Interviewer: The target is a DUF2240 family protein from a Thermoplasmata archaeon.

Target sequence: MEKMEQLIAFLFQRSGKKVMRDSDIYAALSYELGWLTPAQSMVLIKECLDKGLLKEVEGGYTPAFEYESIEIPLGFKINGSEFEIPHEKGEKELLPSIISEIEGRGMKRESAEKEIRRISEKERVIPEVAALILAREKGIEISKFIEKAWGIIKSM

Starting binder sequence: NDYEEEKKKIRKVRRLFLRLVMDLMYDPLIKYLETGDESILKILKSKRELLVSYLYDTYYPDEDSIEAYNELANLSIEELARQVVEIIKKRRQ

A model of the two together, with the target as the first chain:
């Protein structure tokens, strides 16, 4: 819990921005810092929203708490082992499965993740739906993903 | 205010997803209505909830009514297919 507050404070202090899009948070965590995979970064954003640590505003997300005064410990970092078991209870995570299909059509994983992020922001949908849109654009048969995606949407 | 915005976001996600699914099902729906193909009927039966939910979200976007949902849920697969096809045709102009 306190690590999530410190992480959010770190990201926003580091960026100098009061508002960050998911694409900014995603790029910082996954590509610039290398602390989390893209899938883990998406889970983190959702969890912070659910816990009220981030709030959505025009243009992106901002901390829902006073973060500028939070002291970040020397050597602060997080790693993917803190996310070794996502909160999902299913056999395979839906989003990674869709991304794997997109990779099978020749798109690099980083490019697929970037495009999913772009679609998710533009259409204001969860990454799973954005991934389905991208997969369909690539000619992938997505019928096998529909039931699990619907289950996620119903639980929202 | 925050409750209303979250409700709007959820409904938008749901609507875009259902629209994506129904666009995929359009050609099967048309073929079923034209031919009565039993293998397509079996597929439509397995996706009945999606058909009903699509119609419900289309007709009652601002309403939470179990009664309205149940009326749609009582329609035959043929009638659900017909109504979905009509909505998609109208949207495609």
């Amino acid at each position: 819990m306190e690590k999530m507050e410190q992480l959010i404070a770190f990201l926003f202090q580091r960026s100098g921005k009061k508002v960050m899009r998911d694409s900014d948070i995603y790029a910082a965590l996954s590509y610039e810092l290398g602390w989390l995979t893209p899938a883990q970064s998406m889970v983190l954003i959702k969890e912070c929203l659910d816990k009220g640590l981030l709030k959505e505003v025009e243009g992106g997300y901002t901390p829902a708490f006073e973060y500028e005064s939070i002291e970040i410990p020397l050597g602060f970092k997080i790693n993917g082992s803190e996310f070794e078991i996502p909160h999902e209870k299913g056999e395979k995570e839906l989003l990674p499965s869709i991304i794997s299909e997109i990779e099978g059509r020749g798109m690099k994983r980083e490019s697929a993740e970037k495009e999913i992020r772009r679609i998710s922001e533009k259409e204001r949908v969860i990454p799973e739906v954005a991934a389905l849109i991208l997969a369909r654009e690539k000619g992938i048969e997505i019928s096998k993903f529909i039931e699990k995606a619907w289950g996620i949407i119903k639980s929202m | 205010n925050d409750y209303e915005e979250e409700k709007k976001k959820i409904r938008k996600v749901r609507r875009l997803f259902l629209r994506l699914v129904m666009d995929l099902m359009y050609d099967p729906l048309i073929k079923y209505l034209e031919t009565g193909d039993e293998s397509i009927l079996k597929i439509l039966k397995s996706k009945r909830e999606l058909l009903v939910s699509y119609l419900y979200d289309t007709y009652y976007p601002d309403e939470d009514s179990i009664e309205a949902y149940n009326e749609l849920a009582n329609l035959s697969i043929e009638e659900l297919a017909r109504q979905v096809v009509e909505i998609i045709k109208k949207r495609r102009q």

Designer: Every structure and every effect on binding discussed here is computed, not measured.

Interviewer: Binder R14, on helix 1, rests against target W150 and I153. Binder E49, on helix 2, packs against and hydrogen-bonds to W150 and forms a salt bridge with target K154. I only have budget for variants predicted to improve binding. Does R14Y+E49Y qualify?

Designer: It doesn't; predicted binding falls sharply, and no reliable complex emerges. Tyrosine cannot keep the salt bridge, and two added rings may crowd W150, though I can't apportion the blame. The starting design remains our template, the best design so far.

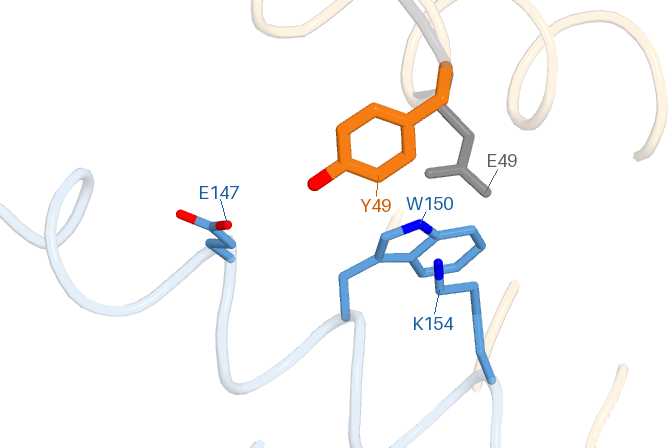
E49Y, overlaid on the template's pose near target E147, W150 and K154, with the old side chain gray, the new one orange and target residues blue. Dashes in these pictures mark polar contacts in a single prediction; the description keeps to bonds found in a majority of the models.

Interviewer: Binder V21, on helix 1, touches target I146. Is V21M predicted to retain less affinity than the template?

Designer: Yes, far less, and the binder's placement becomes uncertain. Methionine is also hydrophobic but longer, so I infer that this spot has room only for a compact side chain.

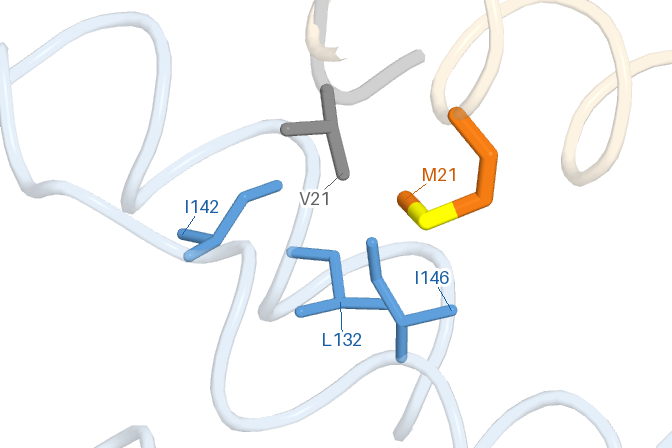
V21M with target L132, I142 and I146.

Interviewer: Further along that helix, L24 lies against target R136 and I142. Rate L24T as a modification to predicted binding.

Designer: Neutral, most likely. The pose shifts, but threonine reaches the same residues, which suggests that leucine's full bulk is dispensable here. The template keeps L24.

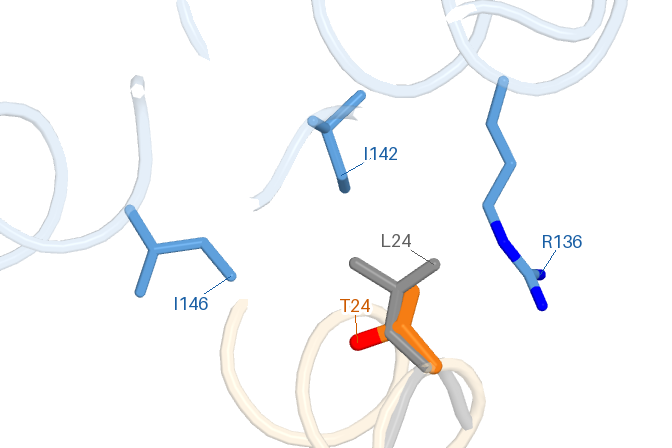
L24T with target R136, I142 and I146, the old binder overlaid on the new pose.

Interviewer: Binder K9, on helix 1, has no consistent contact with the target, while E49 engages target W150 and K154. Say we engineered in K9L+E49K. Predicted gain, loss, or no real change?

Designer: A large loss, with no dependable pose. Lysine at 49 would turn an attraction to K154 into a repulsion. That is the likelier cause, although K9L may contribute.

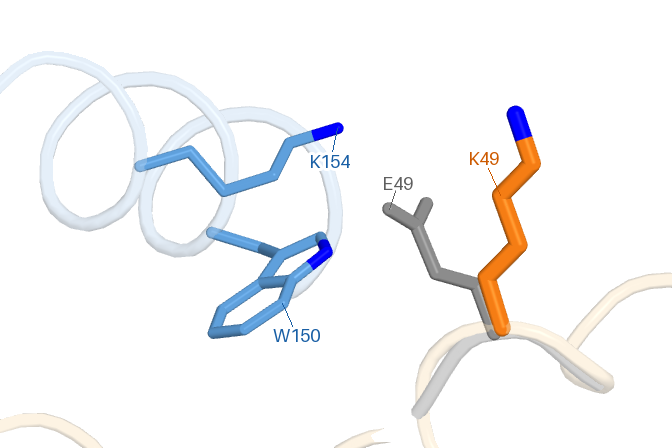
E49K with target W150 and K154, overlaid on the template's pose.

Interviewer: Binder L24 contacts target R136 and I142, and L50, on helix 2, contacts target W150. I'm tempted to drop L24F+L50H from the panel. Would I miss a better predicted binder?

Designer: No, drop it; predicted binding declines. Phenylalanine keeps the old partners and histidine adds target I146, but binder L16 loses target V125. A polar ring may suit the hydrophobic surface around W150 less than leucine does, though the two effects aren't separated.

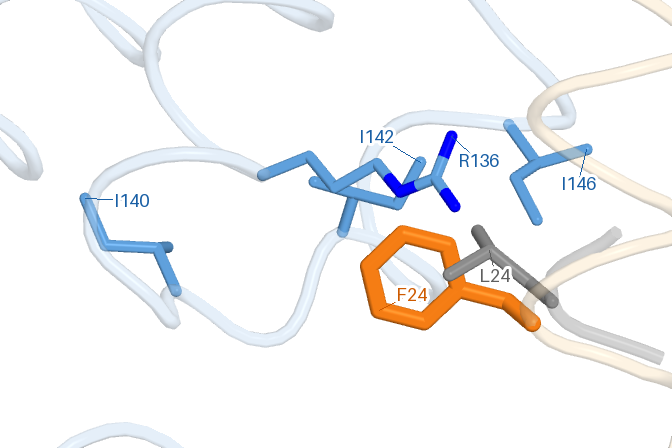
L24F with target R136, I140, I142 and I146.

Interviewer: Binder V13, on helix 1, sits among target V125, I126, I153 and M156. How does V13I change predicted affinity?

Designer: It probably raises it. Isoleucine keeps V125, I126 and I153 while losing M156, so the contacts alone don't explain the gain. Its extra carbon may fill this hydrophobic hollow more snugly. V13I becomes the template.

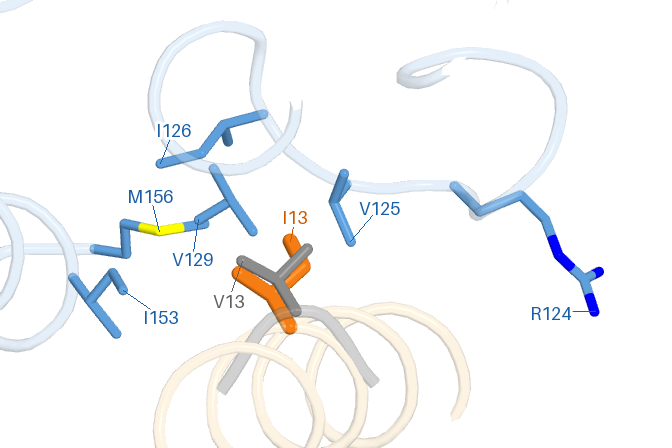
V13I with target V125, I126, I153 and M156, the old binder overlaid on the new pose.

Interviewer: Back to binder L24, beside target R136 and I142. Does L24W earn a place in my budget for predicted improvements?

Designer: It doesn't; predicted binding is flat. Tryptophan gives up R136, hydrogen-bonds to target E141, and lies against E141, I142, S143 and I146. Since small threonine and large tryptophan both make little difference, this position seems tolerant. L24 stays.

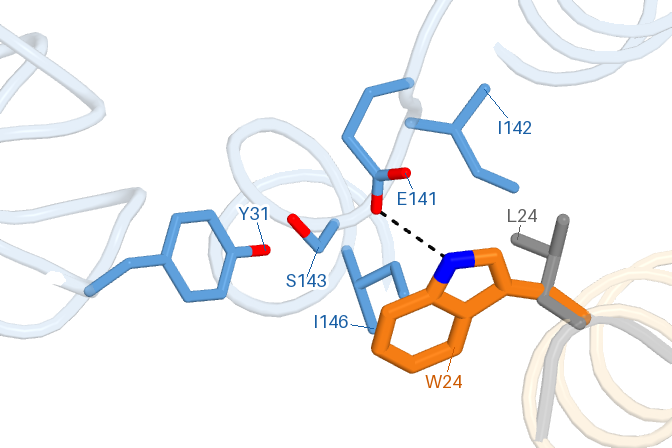
L24W with target E141, I142, S143 and I146, the old binder overlaid on the new pose.

Interviewer: Binder L50 leans on target W150. Does L50K retain less predicted affinity than the template?

Designer: Yes, much less, and the complex is no longer confidently modelled. This replacement comes alone, so position 50 clearly matters to the prediction. Burying a charge against the tryptophan is probably costly, and target K154 adds positive charge nearby.

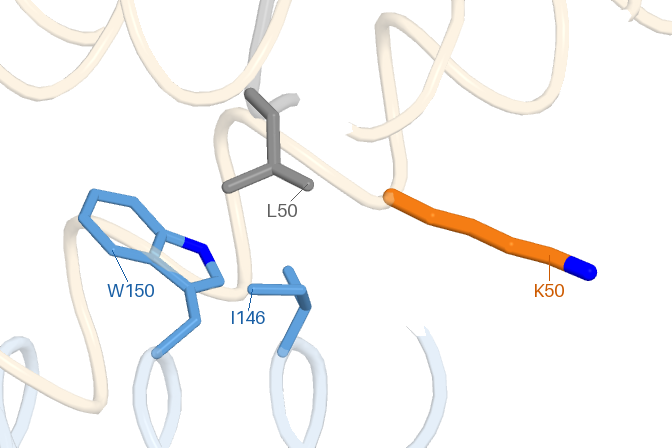
L50K with target I146 and W150, overlaid on the template's pose.

Interviewer: Binder L16, on helix 1, covers target V125. How would you rate L16N for predicted binding?

Designer: Harmful, most likely. Asparagine still touches V125 and adds a hydrogen bond to the backbone of target E123. Binder I13 and L20 pick up target M156 and I133, respectively, but I13 loses target V125 and I153, and binder F17 loses target L132. The new bond apparently doesn't repay the disturbed hydrophobic packing.

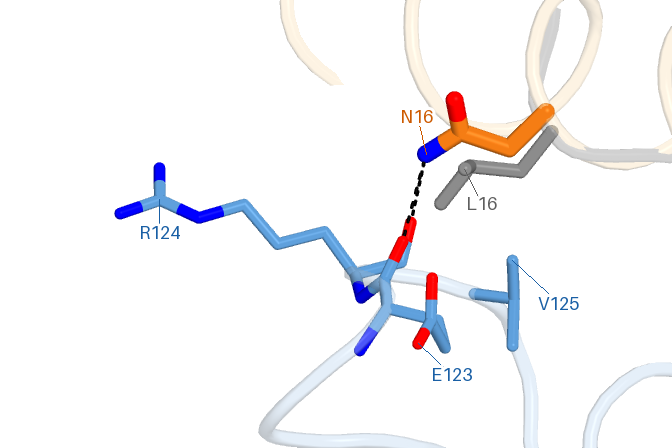
L16N with target E123, R124 and V125, the old binder overlaid on the new pose.

Interviewer: Binder I13 contacts target V125, I126 and I153, and L50 contacts target W150. Suppose we build I13V+L50I. Is the prediction a gain, a loss, or no real change?

Designer: A loss. Valine reaches I126 and M156 but not V125 or I153, while isoleucine at 50 still meets W150. Undoing the earlier gain at 13 could explain it, so this says little about L50I.

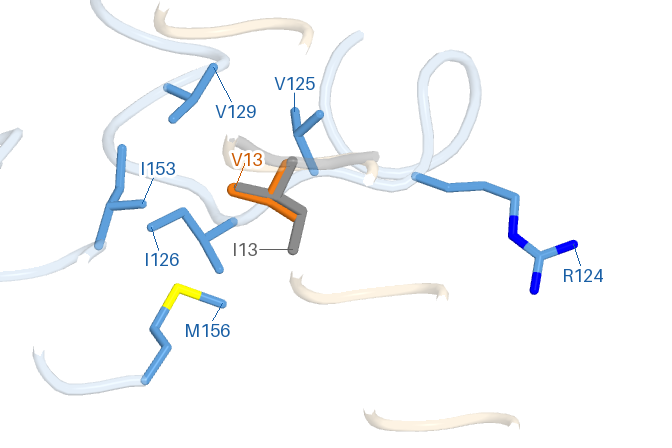
I13V with target V125, I126, I153 and M156.

Interviewer: Binder L18, on helix 1, and S53, on helix 2, both touch target W150. If I drop L18F+S53I, am I missing a better predicted binder?

Designer: No, drop it; predicted binding declines steeply. Both larger residues still touch W150, but binder E49 loses its hydrogen bond to it. Binder F17 loses target V129, and L20 trades target I142 for I133. Binder D23 and L24 gain packing with target R136 and I146, respectively. I suspect the added bulk around W150 upsets the fit.

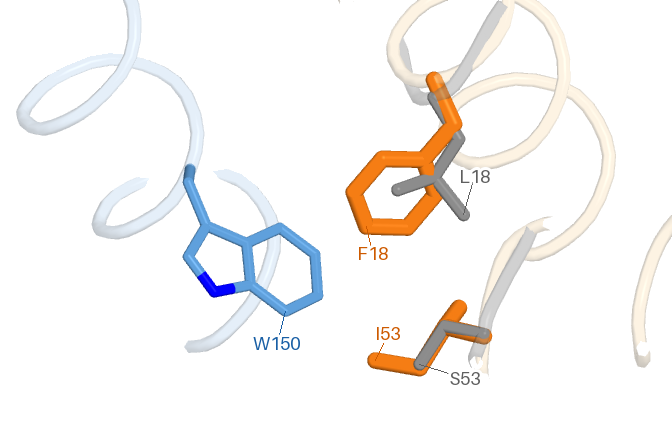
L18F+S53I with target W150, the old binder overlaid on the new pose.

Interviewer: Binder I13 nestles against target V125, I126 and I153, and L20, on the same helix, against target L132, R136 and I142. What does I13W+L20N do to predicted affinity?

Designer: It probably lowers it greatly; no convincing pose remains. Tryptophan may overfill the hollow that suits isoleucine, and asparagine puts a polar group against hydrophobic neighbors. Either could be enough.

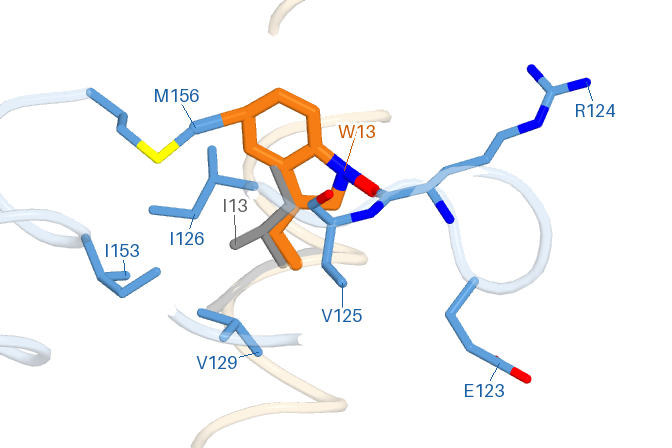
I13W with target V125, I126, V129, I153 and M156.

Interviewer: Binder F17, on helix 1, is surrounded by target V129, L132, I146, A149, W150 and I153, and L20 meets target L132, R136 and I142. Does F17Y+L20A qualify as a predicted improvement worth my budget?

Designer: It doesn't; predicted binding drops heavily, and the binder has no trustworthy placement. Tyrosine would push a hydroxyl into a hydrophobic pocket, while alanine would remove most of leucine's packing. Both are plausible causes.

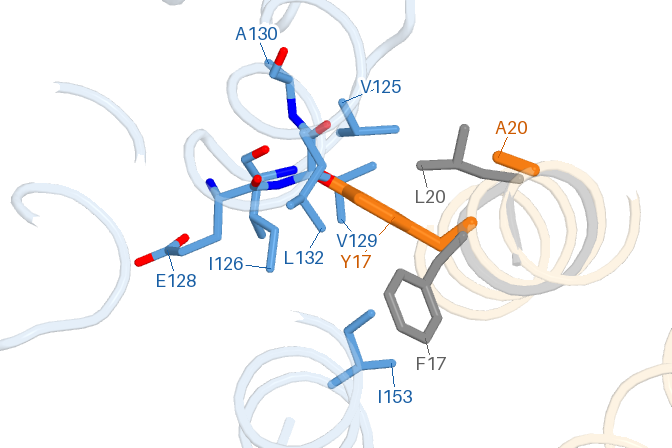
F17Y+L20A with target V129, L132 and I153 among others, overlaid on the template's pose.

Interviewer: Binder R14 lies along target W150 and I153, and L50 against W150. Is R14P+L50F expected to retain less affinity than the template?

Designer: Yes, far less. Proline keeps only I153, phenylalanine stays on W150, and the pose moves. Binder I13 swaps target V125 and I126 for W150, binder I10 loses target M156, and binder L24 gains target I146. Proline lacks the backbone hydrogen-bond donor a helix needs and may distort helix 1, though L50F could share the blame.

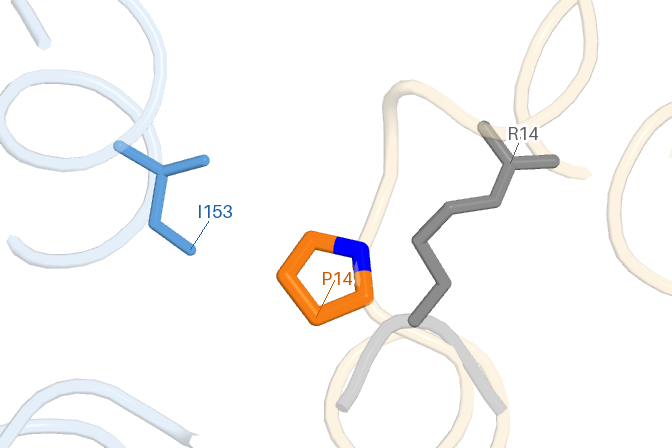
R14P with target I153, the old binder overlaid on the new pose.

Interviewer: In the template, D23, on helix 1, forms a salt bridge with target R136, and R14 contacts target W150 and I153. Rate R14V+D23Q for predicted binding.

Designer: Very harmful, most likely, with no credible complex. Glutamine gives up the charge pairing, and valine lacks arginine's reach and favors helices less. Every variant replacing R14 fares badly, but each carries another replacement, so its importance remains an inference.

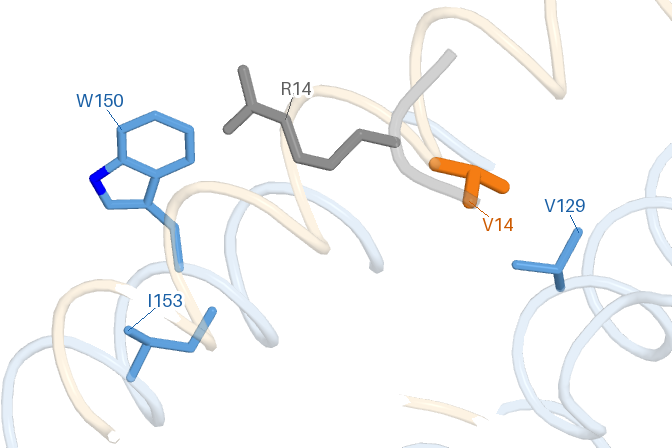
R14V with target V129, W150 and I153.

Interviewer: Binder K12, on helix 1, sits near the similarly charged target R124, and L16 touches target V125. Say we engineered in K12R+L16V. Predicted gain, loss, or no real change?

Designer: A gain. Arginine forms a salt bridge with target E123, hydrogen-bonds to its backbone and packs against R124, despite their like charges. Valine keeps V125, and binder I13 regains target M156. Arginine's broad charged tip may anchor this edge while valine preserves the hydrophobic contact, but neither gets sole credit. This variant becomes the template.

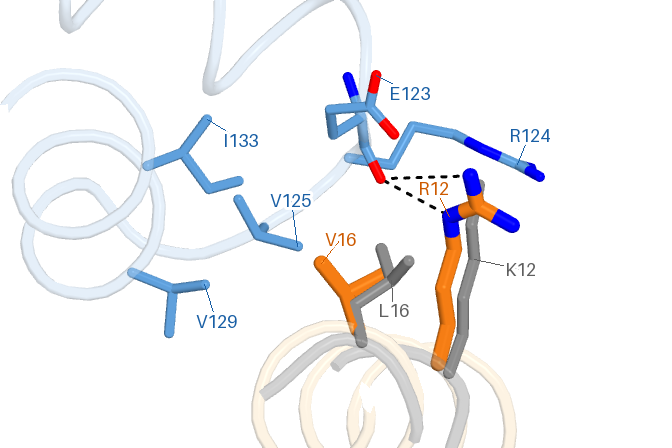
K12R+L16V with target E123, R124, V125, V129 and I133.

Interviewer: Which design comes out best overall?

Designer: The one carrying K12R+V13I+L16V. It is predicted to bind far better than the start, with a confidently modelled interface.

Final binder sequence: NDYEEEKKKIRRIRRVFLRLVMDLMYDPLIKYLETGDESILKILKSKRELLVSYLYDTYYPDEDSIEAYNELANLSIEELARQVVEIIKKRRQ

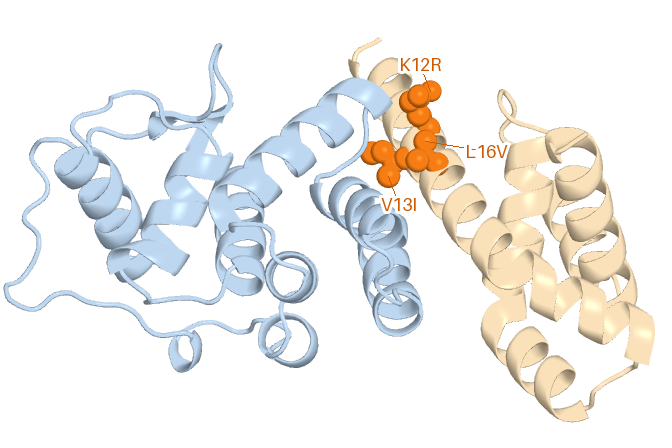
The whole final complex, with the target pale blue, the binder pale orange and the side chains that differ from the start as orange spheres.

Interviewer: What does this target want from a binder?

Designer: The predictions favor closely fitted hydrophobic side chains along binder helix 1. That means phenylalanine at 17 in the pocket between the target's helices, isoleucine at 13 against target V125, I126, I153 and M156, and leucine at 20 against target L132, R136 and I142. They also favor a nonpolar residue at 16 and compact valine at 21, while position 24 is forgiving.

Around target W150, they favor keeping binder R14, L18, L50 and S53, with E49 supplying a hydrogen bond and pairing with target K154. Elsewhere, the favored charges are binder R12 facing target E123 and, more tentatively, binder D23 facing target R136.

They argue most directly against methionine at 21, asparagine at 16 and lysine at 50. Paired replacements also suggest avoiding extra bulk around W150, tryptophan at 13, polar groups at 17 or 20, proline within helix 1, and the loss of the negative charge at 49.